A walk through a designed binder for the chemotaxis protein CheW

Target, CheW from Butyrivibrio (possibly one domain of it): MDKFEIATTDMNSDSSKAVTNKKRDTKYVIFDVNNGKYGIDVNHVNTVINMPTITKIPKTPAHYKGIISLRGEVIPIISLRKKISLEEDVVTADSRVIITEMDDDRKVGLIVDSVKEVVAIPDDDIMEPSQFLKGQRTLIYGVAKKGDNIISFFDVELLA
Starting binder, 83 residues: SLRLLVVLIQYADKDVTISATVTNKDTGTQVFSKDIPAEAKLDSVSFVVDVSDDPDNTTYTIDAEYYKDGEKYTAQKDHTVSN

Modelled complex:
């Protein structure tokens, strides 16, 4: 099927809360990319490092910035800016690489504009349009509000 | 209170760039615009627009387009956010 289709839904913070889940908090690394705030489940984060020297690999996709060697491991580095919006990285003193770890132990480094904090967010506070997104392979699985900020959560398994 | 418009753009063509915009149909104001790669390992792109500051029952037009081999492909959908 050669589909090019738009689906939409809307959500609000008042109507999403009647869930019967057991009470659990998940910890997330919160970071900035461009004008957006994002989170990754801390269980998929190996470490956060300062911007390293990255070895470019020719003829790779634009989001694939290259590789680094970290403690004897070769780790690919990708740009989240390029992956979600095709925008070029703006590297500053605040820029970081989040080294993520997949379920199969592969590591991928993600260039981000800054790393803010690690927070625990109750699972019930994450708005997941799961029925709307069911069966779709897409990067963002949920959204939460913290203070005045909207945080979008990445499925780390789909970033690499 | 927080109100969000959630958008999913499903694609079959890979390795194209999808230009997505969201416009408040009532005011003509563009509230979202990004060029997003259609990656081969994914089925769709998704994004969220904060619409909390707009009146109840505001209608948005979501536009998406891409080019492949010189041909333009488009999709459009209206969505009314109700309380």
């Amino acid at each position: 099927m050669d589909k090019f289709e738009i689906a939409t839904t809307d959500m609000n913070s008042d109507s999403s809360k009647a869930v019967t889940n057991k009470k659990r908090d998940t910890k997330y690394v919160i970071f900035d990319v461009n004008n957006g705030k994002y989170g990754i489940d801390v269980n998929h984060v190996n470490t956060v490092i300062n911007m390293p020297t990255i070895t470019k690999i020719p003829k790779t996709p634009a989001h694939y910035k290259g590789i680094i060697s970290l403690r004897g491991e070769v780790i690919p580095i990708i740009s989240l800016r390029k992956k979600i919006s095709l925008e070029e990285d703006v590297v500053t003193a605040d820029s970081r690489v989040i080294i993520t770890e997949m379920d199969d132990d592969r590591k991928v480094g993600l260039i981000v504009d800054s790393v803010k904090e690690v927070v625990a967010i109750p699972d019930d506070d994450i708005m997941e349009p799961s029925q709307f997104l069911k069966g779709q392979r897409t990067l963002i699985y949920g959204v939460a509000k913290k203070g005045d900020n909207i945080i979008s959560f990445f499925d780390v398994e789909l970033l690499a | 209170s927080l109100r969000l418009l959630v958008v999913l753009i499903q694609y079959a063509d890979k390795d194209v760039t999808i230009s997505a915009t969201v416009t408040n149909k009532d005011t003509g104001t563009q509230v979202f615009s990004k060029d997003i790669p259609a990656e081969a390992k994914l089925d769709s792109v998704s994004f969220v627009v904060d619409v909390s500051d707009d009146p109840d029952n505001t209608t948005y037009t979501i536009d998406a387009e891409y080019y492949k081999d010189g041909e333009k492909y488009t999709a459009q959908k209206d969505h009314t956010v109700s309380n």

CheW is an adaptor protein that links chemoreceptors to the kinase CheA in bacterial chemotaxis. Everything said here about structure and binding is inferred by computation; none of it has been observed in an experiment.

The site centers on an exposed target strand, Phe4 to Asn12. The binder's first strand runs antiparallel to it, and the two backbones hydrogen-bond from binder Leu2 (with target Ser13) to binder Ala12 (with target Lys3). Target Phe4 and Ile6 offer greasy surface to binder strands 5 and 6. Beside the strand lies a target loop, Gln136 to Ile140, met by binder Asp43, Ser44 and Ser46. Two charged pairs sit at the edges: binder Glu39 with target Lys83, and binder Asp43 with target Arg137. Each step below changes the working design, the best version so far, and is judged against it. The swap and its surroundings come first, so you can guess the result before reading on.

The first step makes two swaps, L4V and A75L. Binder Leu4, in strand 1, pairs through its backbone with target Met11 and touches Met127 and Val143. Binder Ala75, in strand 6, rests against target Phe4 and Ile6. The pair is favored by the calculation, and both swaps enter the working design. Val4 keeps the backbone pairing and now leans on Met11, while Leu75 reaches Glu5 as well as Phe4 and Ile6. The larger side chain at 75 may cover more greasy surface, but the step cannot say which swap helps.

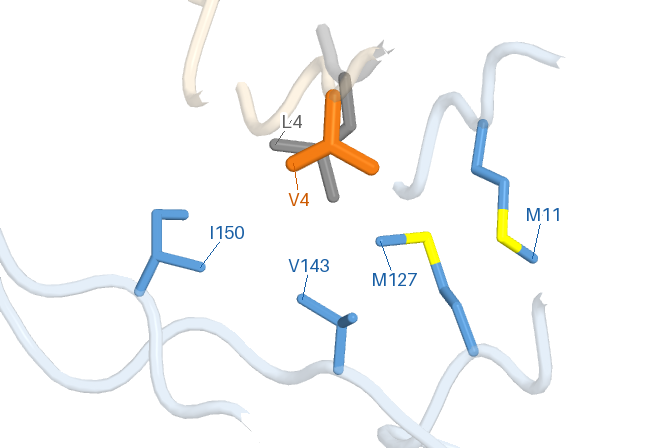
L4V, with the old side chain in gray, the new one in orange and target residues Met11, Met127, Val143 and Ile150 in blue. Here and below, any dashes link polar atoms that lie close in one sampled model; some don't hold up in repeat predictions, and the text doesn't count them.

Next comes Q10H. Binder Gln10, on strand 1, pairs with target Glu5 through its backbone, and its side chain hydrogen-bonds to Gln136. The swap is predicted to be severely damaging, so Gln10 stays. The model gives no reliable placement for His10. A likely reason is that the histidine ring is a poor stand-in for glutamine's flexible amide.

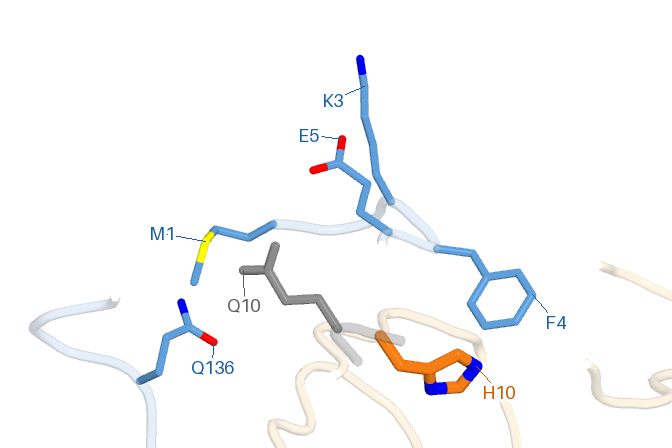
Q10H, laid onto the earlier design's pose, with target residues Met1, Lys3, Phe4, Glu5 and Gln136.

The following step combines L42K and L75G. Binder Leu42, in a loop, sits among target Arg137, Leu139 and Leu158; Leu75 covers Phe4, Glu5 and Ile6. Together the swaps are strongly disfavored by the calculation, and neither is kept. Neither new residue is placed with confidence. One swap puts a positive charge near Arg137 and the other strips away a greasy side chain; either could hurt, and the step does not separate them.

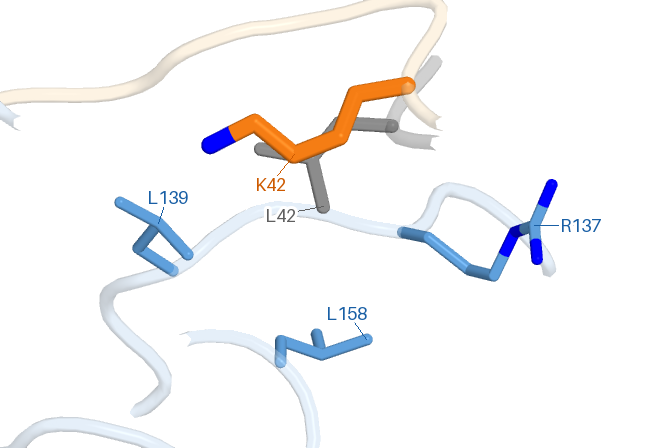
L42K, laid onto the earlier design's pose, with target residues Arg137, Leu139 and Leu158.

V6Y returns to the middle of strand 1. Binder Val6 pairs with target Thr9 through its backbone and touches Thr9, Pro129 and Phe132. The calculation favors the swap, and Tyr6 joins the working design. The backbone pairing survives, while the new side chain also meets Met11 and Leu133 and hydrogen-bonds to the backbone of Ile140. Tyrosine probably suits this spot because it offers both a broad aromatic face and a polar hydroxyl.

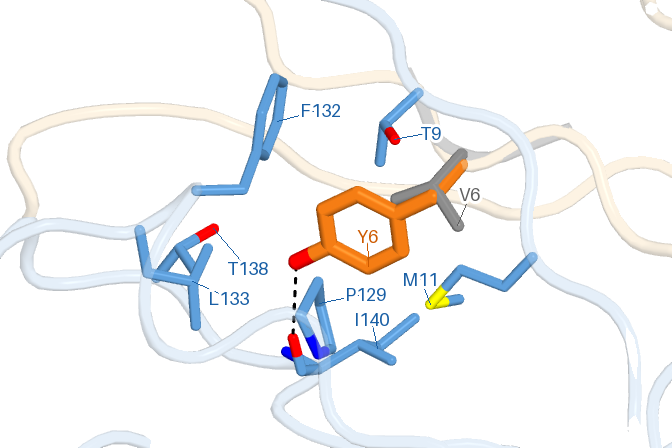
V6Y, with target residues Thr9, Met11, Pro129, Phe132, Leu133, Thr138 and Ile140.

The same position changes again with Y6T, which removes the ring just described but leaves a hydroxyl. This swap is predicted to be badly damaging, and Tyr6 remains. Thr6 still pairs with target Thr9 and touches Pro129 and Phe132, but it loses Met11, Leu133 and the hydrogen bond to Ile140. A small polar side chain is presumably too short to replace tyrosine's reach.

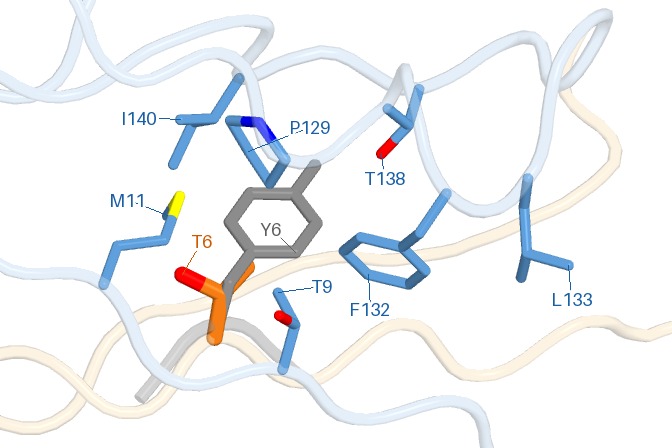
Y6T, with target residues Thr9, Met11, Pro129, Phe132, Leu133, Thr138 and Ile140.

Now two strand 4 residues change together: S44Q and S46M. Binder Ser44 hydrogen-bonds to target Thr138 through both backbone and side chain. Ser46 rests on Thr138, and its side chain hydrogen-bonds to Thr138 and to the backbone of Ile140. The calculation strongly disfavors the pair, so both serines stay. Neither replacement has a dependable modelled position. Longer side chains may crowd this stretch, though the blame cannot be divided here.

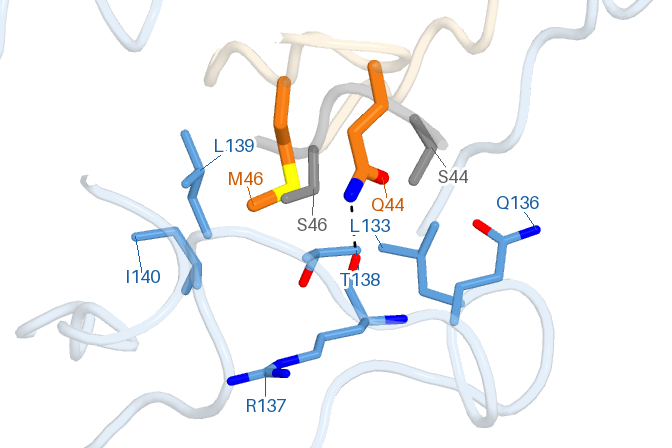
S44Q and S46M, with target residues Leu133, Gln136, Arg137, Thr138, Leu139 and Ile140.

S46G takes one of those positions alone, trimming binder Ser46 to a bare backbone beside target Thr138 and Ile140. Even this small swap is predicted to be very damaging, and Ser46 is retained. Gly46 makes a backbone hydrogen bond to Thr138, but the side-chain hydrogen bonds are gone. Losing the hydroxyl is the likeliest cause.

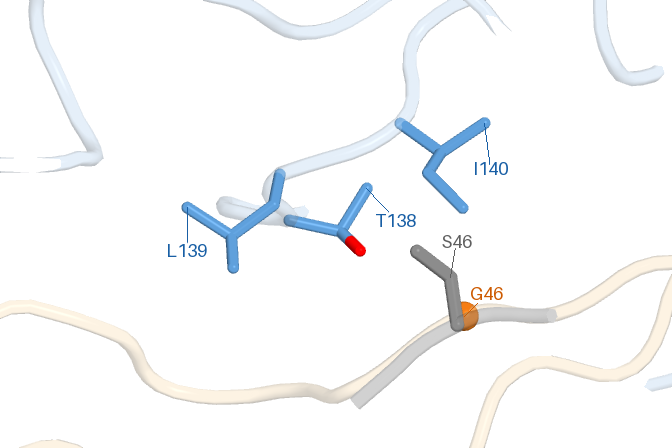
S46G, with target residues Thr138, Leu139 and Ile140.

One turn of the same strand further on is V48L. Binder Val48 has only light contact with target Val143, Ile150 and Ser152. Adding one carbon here is strongly disfavored by the calculation, and Val48 stays. No trustworthy pose emerges for Leu48, and the faint contacts of the valine do not explain so large a loss.

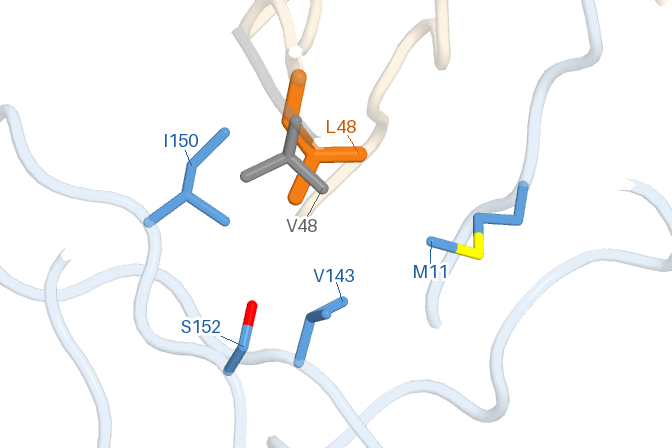
V48L, with target residues Met11, Val143, Ile150 and Ser152.

K41F moves to the loop before strand 4. Binder Lys41 hydrogen-bonds through its side chain to the backbone of target Leu158, Leu159 and Ala160, and through its own backbone to Arg137; its charge also lies near that of Lys83. The swap is predicted to be damaging, though less drastically than many others, and Lys41 is kept. Phe41 holds the backbone bond to Arg137 and touches Leu158 and Ala160. It cannot make the side-chain hydrogen bonds, which probably matter more than relief from the nearby like charge.

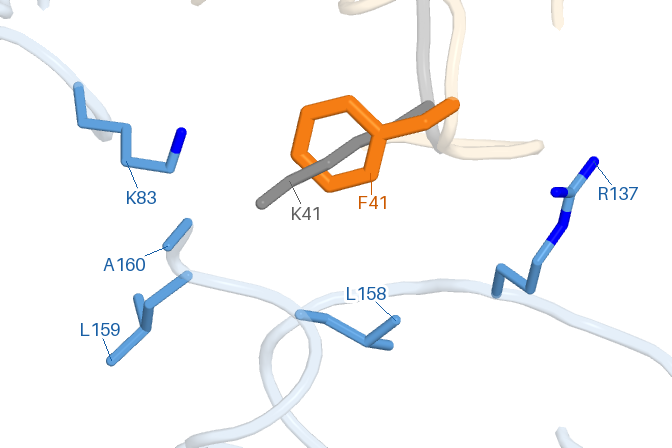
K41F, with target residues Lys83, Arg137, Leu158, Leu159 and Ala160.

Y11E sits near the end of strand 1, where binder Tyr11 only grazes target Lys3. Glutamate would bring a negative charge toward that lysine. The calculation strongly disfavors it all the same, and Tyr11 stays. Glu11 has no reliable placement, and the slight contact with Lys3 does not account for the result.

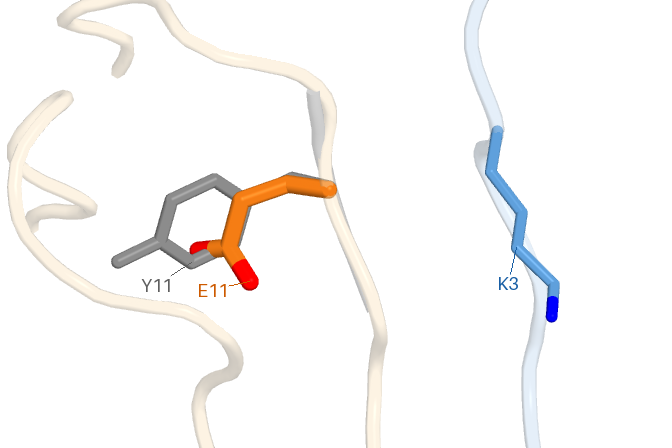
Y11E, laid onto the earlier design's pose, with target residue Lys3.

Another double step pairs L8Y with E39F. Binder Leu8 pairs with target Ala7 through its backbone and touches Phe132. Glu39, in a loop, forms a salt bridge with Lys83. The combination is predicted to be highly damaging, and neither swap is carried forward. Tyr8 actually gains contacts with Ala7 and Leu133 and a hydrogen bond to Gln136, while Phe39 touches His63 and Lys83 without a charge to offer. The lost salt bridge is a plausible culprit, but the step does not isolate it.

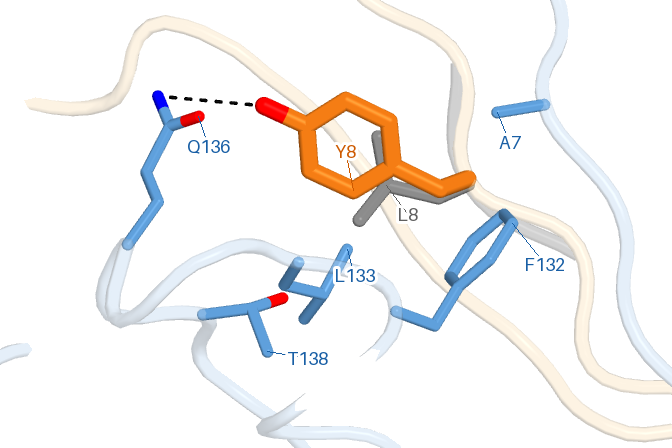
L8Y, with target residues Ala7, Phe132, Leu133, Gln136 and Thr138.

R3N and Y66D come together. Binder Arg3, on strand 1, touches target Asn12, and Tyr66, on strand 5, lies against Phe4. As a pair they are strongly disfavored by the calculation, so Arg3 and Tyr66 remain. Neither new side chain is confidently placed. Setting a charged aspartate against Phe4 looks unfavorable, but the share owed to each swap is unknown.

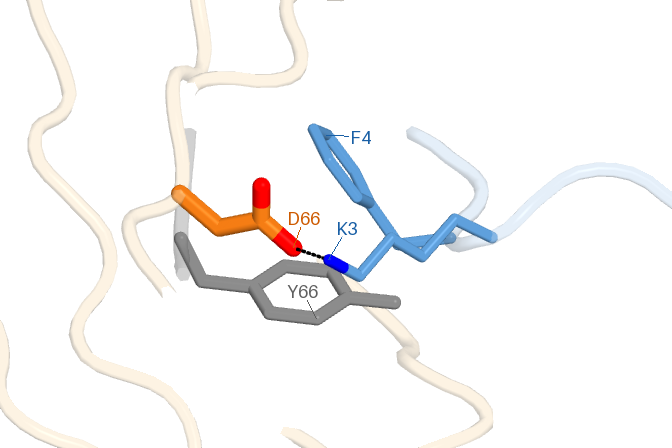
Y66D, with target residues Lys3 and Phe4.

F47Y adds a single hydroxyl to binder Phe47, a strand 4 residue in marginal contact with target Ile140. The swap is predicted to be severely damaging, and Phe47 stays. Tyr47 lacks a dependable pose, and such a thin contact offers no explanation.

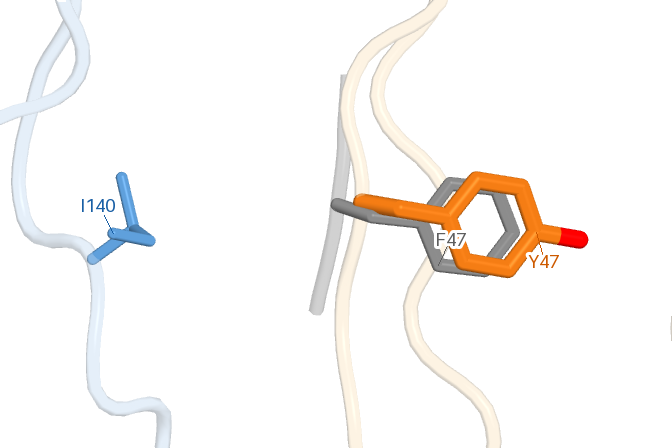
F47Y, with target residue Ile140.

Y11F does the reverse at position 11, removing the hydroxyl from binder Tyr11 beside target Lys3. It, too, is strongly disfavored by the calculation, and Tyr11 is retained. Phe11 grazes Lys3 and Phe4, much as before, so the direct contacts again leave the loss unexplained.

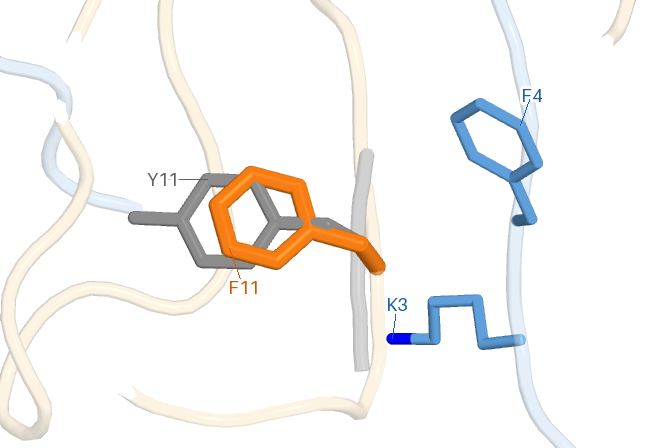
Y11F, with target residues Lys3 and Phe4.

L42I keeps the size and greasiness of binder Leu42 but changes its branching, in the pocket formed by target Arg137, Leu139 and Leu158. The outcome is a large predicted loss: the swap is damaging, and Leu42 stays. Ile42 touches only Leu158. The shape of leucine seems to matter here, not just its greasy character.

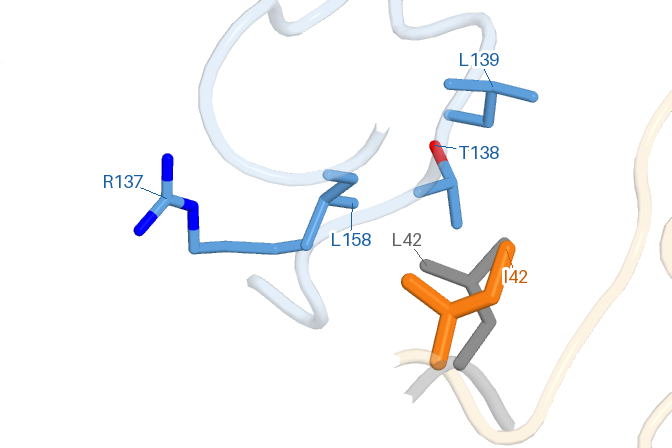
L42I, with target residues Arg137, Thr138, Leu139 and Leu158.

Q10Y revisits binder Gln10, which touches target Lys3 and Gln136, hydrogen-bonds to the latter and pairs with Glu5. Tyrosine is predicted to be very damaging, and the glutamine remains. Tyr10 is not placed reliably. As with histidine, a ring probably cannot do the work of the amide.

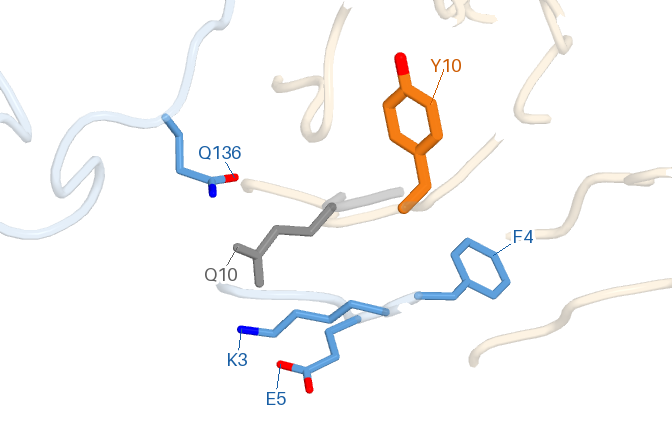
Q10Y, laid onto the earlier design's pose, with target residues Lys3, Phe4, Glu5 and Gln136.

D50I exchanges a charged residue for a greasy one at the end of strand 4, where binder Asp50 touches target Ile150. This swap is tolerated, with essentially no predicted change, and the working design keeps Asp50. Ile50 touches the same target residue, so the contact itself is little altered.

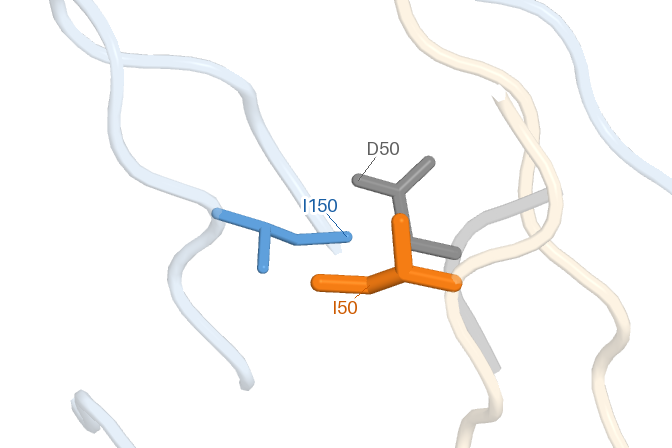
D50I, with target residue Ile150.

L2Y changes the binder's first paired residue. Leu2 hydrogen-bonds with target Ser13 through its backbone and rests on Met127, Lys145 and Ile150. The swap is predicted to be advantageous, and Tyr2 enters the working design. The pairing with Ser13 holds, the side chain adds contacts with Ser13 and Ala144, and it hydrogen-bonds to the backbone of Lys145. As at position 6, tyrosine likely gains from combining a large ring with a hydroxyl.

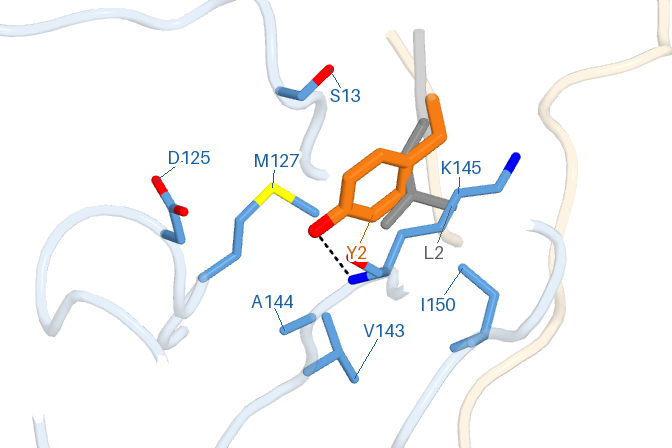
L2Y, with target residues Ser13, Asp125, Met127, Val143, Ala144, Lys145 and Ile150.

The best design overall therefore carries L2Y, L4V, V6Y and A75L, and it is predicted to be far better than the starting binder, with a confidently modelled interface.

Final binder: SYRVLYVLIQYADKDVTISATVTNKDTGTQVFSKDIPAEAKLDSVSFVVDVSDDPDNTTYTIDAEYYKDGEKYTLQKDHTVSN

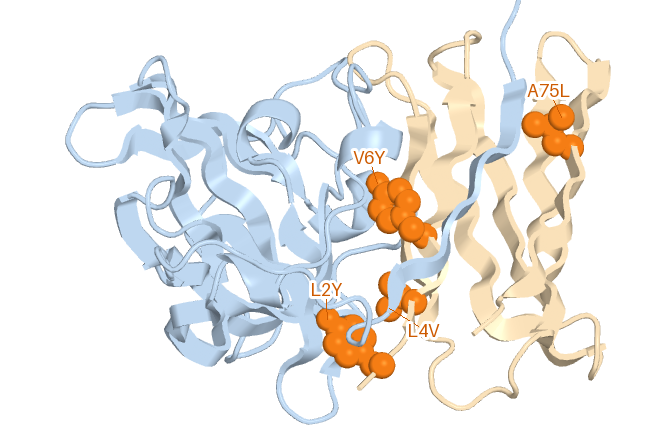
The whole final complex, with the target in pale blue, the binder in pale orange and the side chains that differ from the start as orange spheres.

What does this target want from a binder? The predictions favor a first strand that pairs with target residues Lys3 to Ser13 and carries tyrosines at positions 2 and 6, where a broad ring and a hydroxyl can both be used. Position 10 calls for glutamine, since both rings tried there fail. Valine at 4 and leucine at 75 are favored only as a pair. Beside the target's 136 to 140 loop, position 46 needs serine's small hydroxyl-bearing side chain; serine at 44 is probably worth keeping, though it was changed only alongside 46. Position 42 wants leucine specifically, and position 41 a lysine that can reach the target's last residues. Keeping Glu39 opposite Lys83 and Tyr66 against Phe4 is sensible but less certain, because each was tested only in company. Tyr11, Phe47 and Val48 are best left alone, even though their contacts do not show why. Position 50 is more forgiving, at least of isoleucine. Above all, avoid trading away side-chain hydrogen bonds for greasy bulk, or large contact surfaces for small polar groups.